The starting design is an antibody Fv, a paired heavy and light variable domain, modelled against cyanovirin-N from Microdochium.

Target sequence, possibly one domain of the protein: MSFFDSSQDVRLEDNVLYATCCTADGEWQPTQIDLNDVLGNSSGIFEWGGGGWHGSATNYRLEGPVLVAQLDNGDGDWPEAKIDLNERITNNNGNLEFLG

Starting design: VH: QVQLPESGPRLVKPSETLSLTCSVSGEFILAGLKIWTWIRQHPGKGLEWIGNILGNGNTLYSPSLKTRLTISIDTSKNQFYLRLNSATAADTAVYYCARNDFPYVGGRRGSGFMAVWGQGTTVTVSS VL: DIVMTQSPLSLPVTPGEPASISCRSSQSYVDSNGNNLFDWYLQKPGQSPQLLIYLVSNRASGVPDRFSGSGSGTYFTLKISRVEAEDVGVYYCMQKIPGTRTFGQGTKVEIK

This is the structural model for those sequences.
Amino acid sequence: MSFFDSSQDVRLEDNVLYATCCTADGEWQPTQIDLNDVLGNSSGIFEWGGGGWHGSATNYRLEGPVLVAQLDNGDGDWPEAKIDLNERITNNNGNLEFLG
Amino acid sequence: QVQLPESGPRLVKPSETLSLTCSVSGEFILAGLKIWTWIRQHPGKGLEWIGNILGNGNTLYSPSLKTRLTISIDTSKNQFYLRLNSATAADTAVYYCARNDFPYVGGRRGSGFMAVWGQGTTVTVSS
Amino acid sequence: DIVMTQSPLSLPVTPGEPASISCRSSQSYVDSNGNNLFDWYLQKPGQSPQLLIYLVSNRASGVPDRFSGSGSGTYFTLKISRVEAEDVGVYYCMQKIPGTRTFGQGTKVEIK
Repeated sequence: MSFFDSSQDVRLEDNVLYATCCTADGEWQPTQIDLNDVLGNSSGIFEWGGGGWHGSATNYRLEGPVLVAQLDNGDGDWPEAKIDLNERITNNNGNLEFLG
Repeated sequence: QVQLPESGPRLVKPSETLSLTCSVSGEFILAGLKIWTWIRQHPGKGLEWIGNILGNGNTLYSPSLKTRLTISIDTSKNQFYLRLNSATAADTAVYYCARNDFPYVGGRRGSGFMAVWGQGTTVTVSS
Repeated sequence: DIVMTQSPLSLPVTPGEPASISCRSSQSYVDSNGNNLFDWYLQKPGQSPQLLIYLVSNRASGVPDRFSGSGSGTYFTLKISRVEAEDVGVYYCMQKIPGTRTFGQGTKVEIK
């Protein structure tokens, strides 16, 4: 089960992912993770483990669990890039965590 | 229609591991948000909560059983499991599995409740 | 440790009359949404338990409106406005507090 399927009120505000995650207790816990700490921009493509993606992004939003943005590729172009946050963002019993 | 049959050995010897399976039929175990629960009922007595598992593997265990208890899930088999080590006669009970659903109020999910219960399986711990 | 005291433990009833069951917890708890996490279950003879009331006062699907729940803090009540023969069984309250769930001892409702 992905973080998205066990969460509600999932939103992106600038570089920060907010959610209210379900615990095994059946309670709902507000939590956040700064995606600038875990995602970078590798020539117009999102890269896990890097950092600072937000500083070279525009038109960024969520489509469900998918982060979508136009990323600076270093060549004067800003291709659209997508990354499924379910790949490495988890709900660890009410806390959003990066699975590094 | 969702059903939660429990299965496993009906007789367990003292010091052995009590192992039960809850098979989820009528829906995929990850279809929507659910919490899967084990509960037991001792002979002539009331209900006792054992523990929970969420589809992502997160667990919560009763403090009184925590040191002997493992709950696990296998989504490929559409099942979740109870394992209670070092069984004693005090573990003799009817064991139920249950599905916790979440109410939807004002666009948000609230705290869950045990909406669907299995039929129960009796386990006797005796030499 | 939570102590749940259910009263009465045995409740003989005449069909058509009202019934009331109370549950007292040694600890109050209100979640971040302001809800008391307090549910009621019925176990009819020979059957598995079934949910009646969730979050103090909400009837589960298919539960007749003669059942109602109320309460706050440490004291909660289940009422049956007009008991029917099918209402016999053992009624359990249950409180959810972070890290644990505690059932009351049960109230056996039977026709006298």

Residues are numbered sequentially along each chain, not by an antibody convention. All structures and effects described here come from computation, and none from experiment.

The heavy chain makes most of the contacts. Heavy L33 and F102 pack against target C22 and W28, while heavy R108 forms a salt bridge with target D9. In CDR-H2, heavy N52, N56 and N58 hydrogen-bond to the target backbone at A24, N91 and N93, respectively. Light G99 and R101 hold target D25, in the loop between two strands. This Fv is the first working design, the best so far, on which each variant is built and against which it is judged.

## Light G99P

Light G99P, in CDR-L3, leaves predicted affinity about the same. Proline has no amide hydrogen to donate, and the glycine's backbone hydrogen bond to target D25 disappears, as does the light R101 salt bridge. New contacts, including light L37 against target E27, may compensate. The edit is not kept.

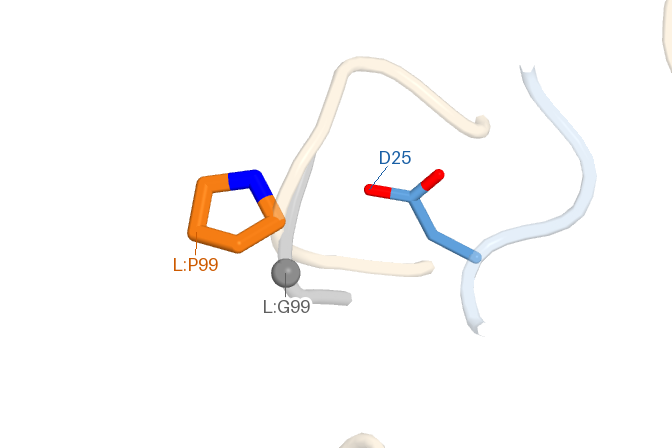
Light G99P beside target D25, with the old side chain gray, the new one orange and target residues blue. Each close-up shows one of several predicted models, with close polar atoms joined by dashes; the text follows the consensus of the predictions, so the two can differ.

## Heavy N52I with light R101T

Combining heavy N52I and light R101T is predicted to impair binding severely. The original side chains bond to neighboring target residues, asparagine to the A24 backbone and arginine to D25. Isoleucine cannot hydrogen-bond through its side chain, and threonine is short and uncharged. The variant cannot be placed reliably on the target, so its contacts are unknown and neither edit can be singled out. Both are dropped.

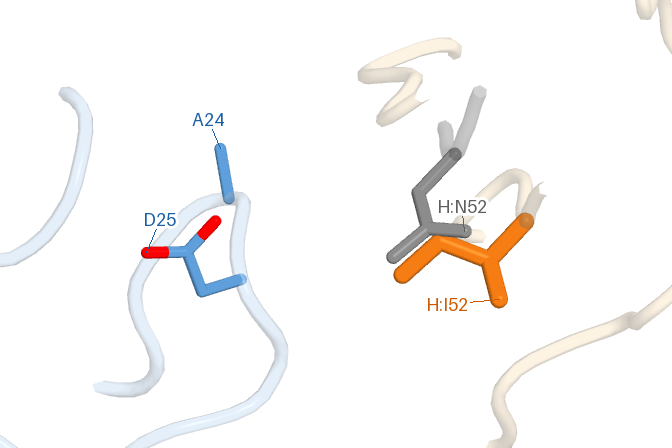
Heavy N52I near target A24 and D25.

## Heavy N56D

With heavy N56D, computed binding hardly moves. Aspartate lacks the amide donor of asparagine, and the hydrogen bond to the target N91 backbone gives way to marginal contact. Heavy N58 loses its bond too, while heavy L33 gains packing on target M1. These two bonds appear replaceable, but the working design stays as it is.

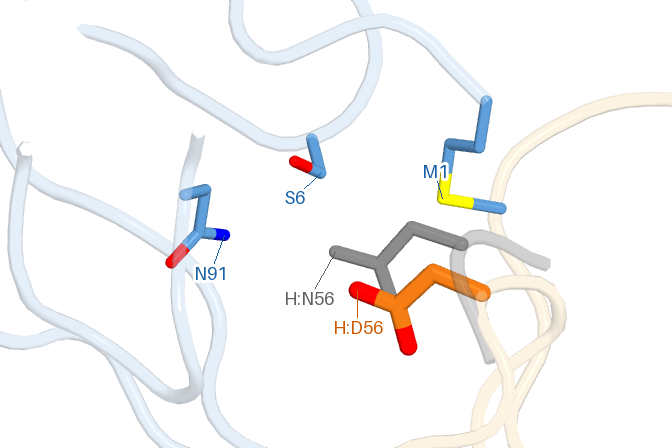
Heavy N56D with target M1, S6 and N91.

## Heavy F102Y with G112K

The CDR-H3 pair heavy F102Y and G112K underperforms in silico. Phenylalanine packs on target C22, G26 and W28, whereas tyrosine retains only C22. Lysine, like the glycine before it, just grazes target G26. Backbone bonds from heavy R109 and G110 are also lost, suggesting that one or both edits shift the loop. Neither is retained.

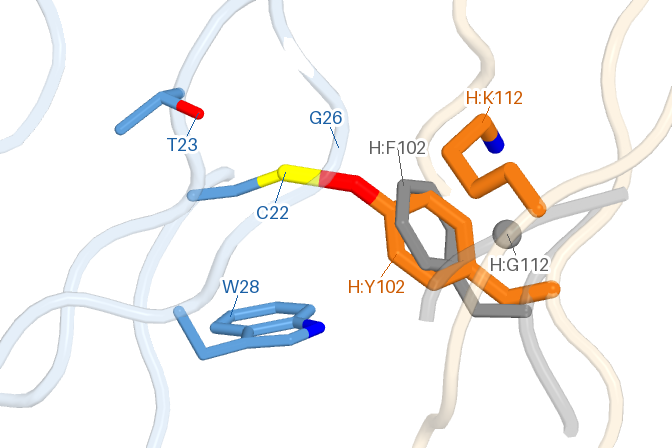
Heavy F102Y and G112K among target C22, T23, G26 and W28.

## Heavy N58W with G110K

Heavy N58W together with heavy G110K is computed to be roughly neutral. Tryptophan gives up the hydrogen bond to target N93 but spreads across T23, A24 and N91 to N93. Lysine loses the glycine's backbone bond to target W28, and heavy N52 and N56 lose their bonds as well. Broader packing may simply offset lost polar contacts, and the pair is set aside.

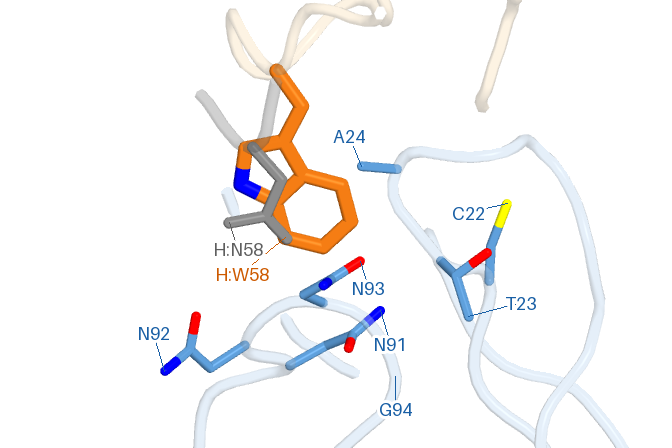
Heavy N58W against target T23, A24 and N91 to N93.

## Heavy N58M

Heavy N58M performs on a par with the working design in silico. Methionine trades the hydrogen bond to the target N93 backbone for packing on A24, while still touching N93. The position seems to accept polar and nonpolar side chains alike, and asparagine stays.

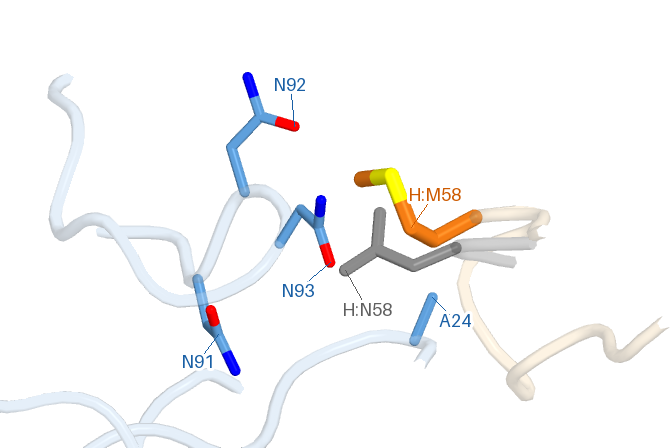
Heavy N58M near target A24 and N93.

## Heavy L33V with F102W

The variant carrying heavy L33V and F102W is expected to be a weaker binder. Valine still meets target S6, C22 and W28, and tryptophan still meets C22, G26 and W28, so the contacts do not explain the decline. Shrinking one side chain and enlarging the other may spoil the fit on their shared patch. Both edits are discarded.

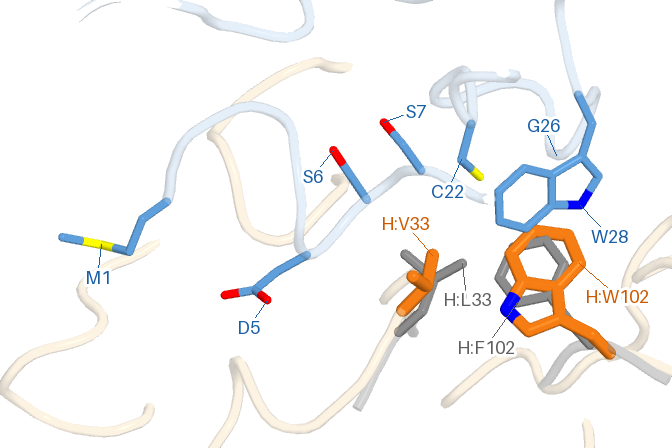
Heavy L33V and F102W around target S6, C22, G26 and W28.

## Heavy L30E

Predicted affinity is essentially unchanged by heavy L30E, in CDR-H1. Neither leucine nor glutamate makes lasting contact with the target here, which probably explains why the added charge matters little. Leucine remains.

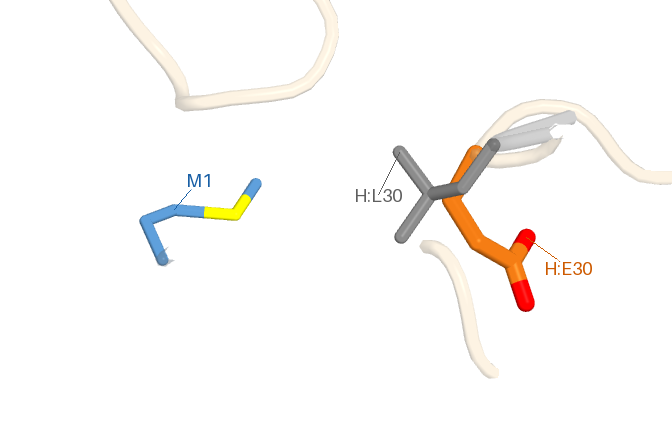
Heavy L30E and target M1.

## Heavy F102Y

On its own, heavy F102Y is computed to be unfavorable. The ring keeps its contact with target G26 but loses C22 and W28. One added hydroxyl is thus enough to lower the prediction, without G112K. Since the tryptophan variant also fell short, the site plausibly prefers a compact, wholly nonpolar ring. Phenylalanine is retained.

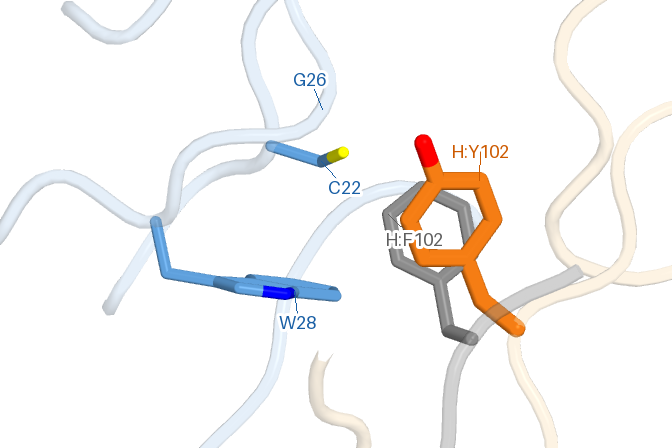
Heavy F102Y beside target C22, G26 and W28.

## Heavy L54F

Heavy L54F, in CDR-H2, makes no clear difference to predicted binding. Leucine only skims the surface, while phenylalanine rests on target M1, S6, C22 and A24. The wider contact brings no computed advantage, for reasons the contacts leave open, and the edit is not adopted.

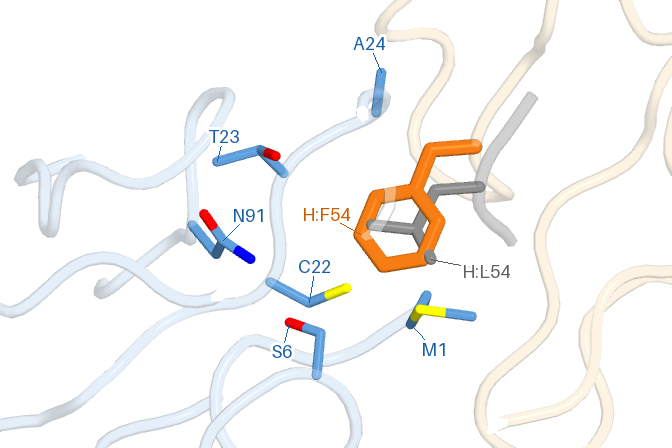
Heavy L54F with target M1, S6, C22 and A24.

## Heavy G112P

Heavy G112P outperforms the working design in silico. Where glycine scarcely reaches target G26, the proline ring packs against it. Heavy L54 also settles onto target T23 and A24, although heavy I35 loses A24 and heavy F102 loses G26. A target glycine leaves its backbone exposed to a small ring, and proline may also stiffen CDR-H3 in a useful shape. The edit joins the working design.

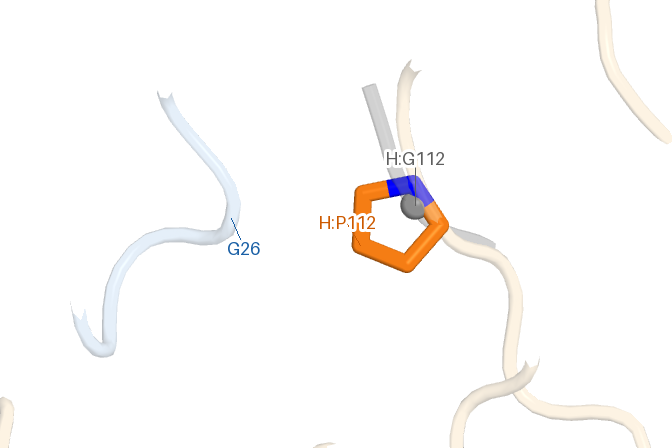
Heavy G112P next to target G26.

## Light K96R

Light K96R, in CDR-L3, is predicted to improve binding. Lysine lightly touches target D25 and G26, and arginine makes no consistent target contact in this variant, so the contacts offer no explanation. Arginine does preserve a positive charge near an acidic loop. The edit is carried forward alongside heavy G112P.

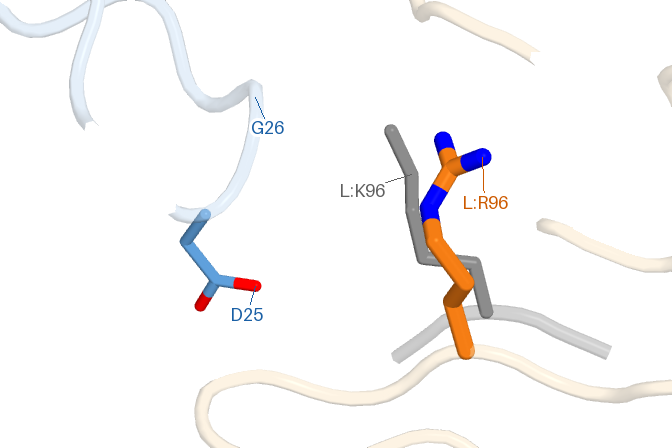
Light K96R near target D25 and G26.

## Heavy N52M

Predicted affinity is far lower with heavy N52M. Methionine packs on target D25 but cannot reproduce the hydrogen bond to the A24 backbone, and light R101 loses its packing on D25. Both variants that put a nonpolar residue here fare very poorly, and this one isolates the position. A small polar side chain is probably needed to satisfy the target backbone, and asparagine stays.

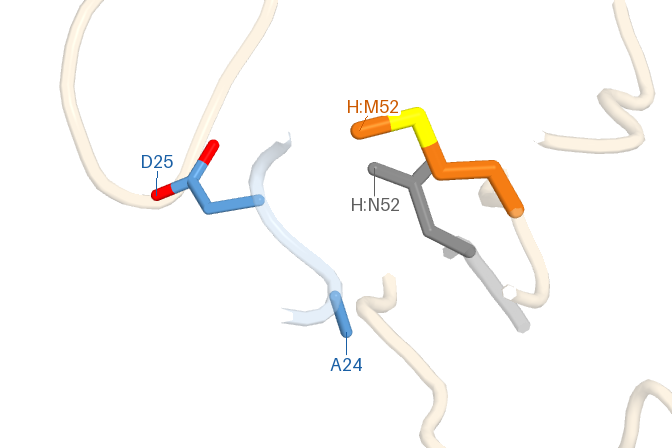
Heavy N52M beside target A24 and D25.

## Heavy N56T with R109Y

Together, heavy N56T and R109Y are computed to be favorable. Threonine gives up the asparagine's packing on target M1 and its bond to N91. Tyrosine loses the arginine's bonds to the target backbone at D5, S7 and W28, but keeps the bond to Q8 and packs on both Q8 and W28. Heavy G55 gains a backbone bond with target M1, heavy N58 bonds to N92, and heavy F102 regains G26. The benefit may come from this resettling and cannot be assigned to either edit alone. Both enter the working design.

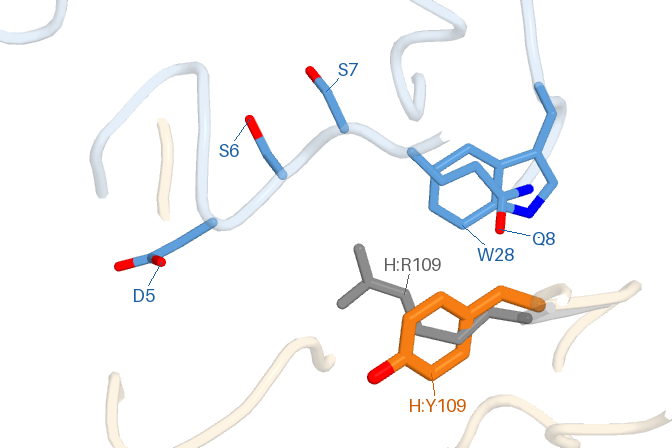
Heavy R109Y with target D5, S7, Q8 and W28.

## Heavy Y109P

Heavy Y109P is expected to give a weaker binder. Proline still packs on target Q8 and W28, but the backbone bond to Q8 is gone. So are the bonds from heavy G110 to target W28 and from light R96 to the target D25 backbone, a contact the working design has by now acquired. Proline's missing amide hydrogen and restricted geometry probably disrupt the backbone pairing. Tyrosine is kept.

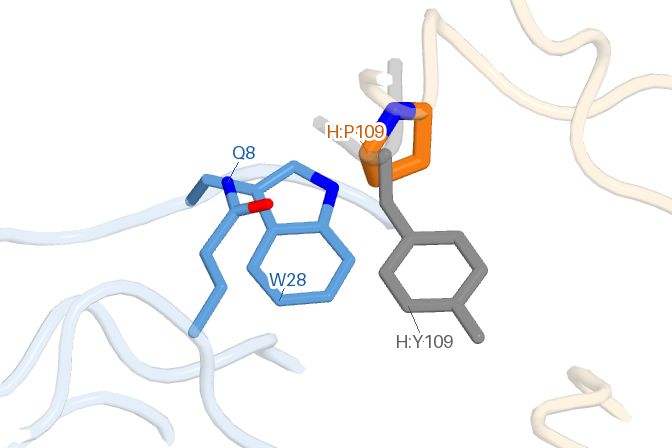
Heavy Y109P against target Q8 and W28.

## The resulting design

The best design overall carries heavy N56T, R109Y and G112P with light K96R. Its interface is modelled with confidence, and it is expected to be a much stronger binder than the starting Fv.

Final design: VH: QVQLPESGPRLVKPSETLSLTCSVSGEFILAGLKIWTWIRQHPGKGLEWIGNILGTGNTLYSPSLKTRLTISIDTSKNQFYLRLNSATAADTAVYYCARNDFPYVGGRYGSPFMAVWGQGTTVTVSS VL: DIVMTQSPLSLPVTPGEPASISCRSSQSYVDSNGNNLFDWYLQKPGQSPQLLIYLVSNRASGVPDRFSGSGSGTYFTLKISRVEAEDVGVYYCMQRIPGTRTFGQGTKVEIK

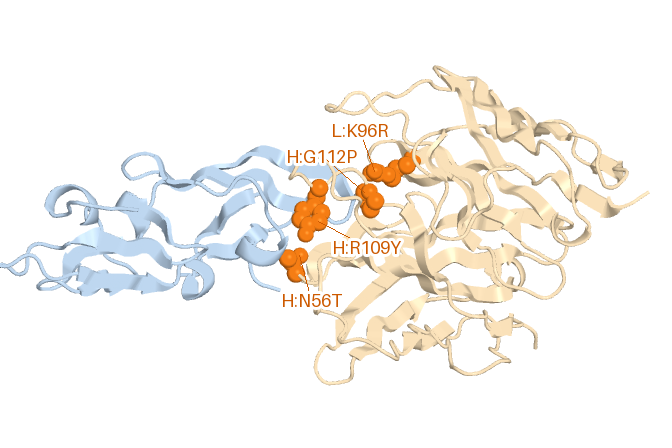
The whole final complex, with the target pale blue, the binder pale orange and side chains that differ from the start as orange spheres.

## What the target asks of a binder

The predictions favor close nonpolar packing on target C22, G26 and W28, supplied by heavy L33, F102 and P112. Around target A24 and D25 they favor polar partners: asparagine at heavy 52, with arginines at light 96 and 101, although the latter is never edited alone. Along target Q8 and W28, they favor a backbone free to hydrogen-bond at heavy 109 and 110, with tyrosine at 109 in the company of heavy T56. Heavy R108 pairs with target D9, but its importance is untested.

The edits to avoid, by these predictions, are a nonpolar residue at heavy 52, tyrosine at heavy 102, heavy L33V combined with F102W, and proline at heavy 109. Heavy 30, 54, 56 and 58 and light 99 tolerate the replacements tried, and extra bulk at heavy 54 or 58 brings no computed gain.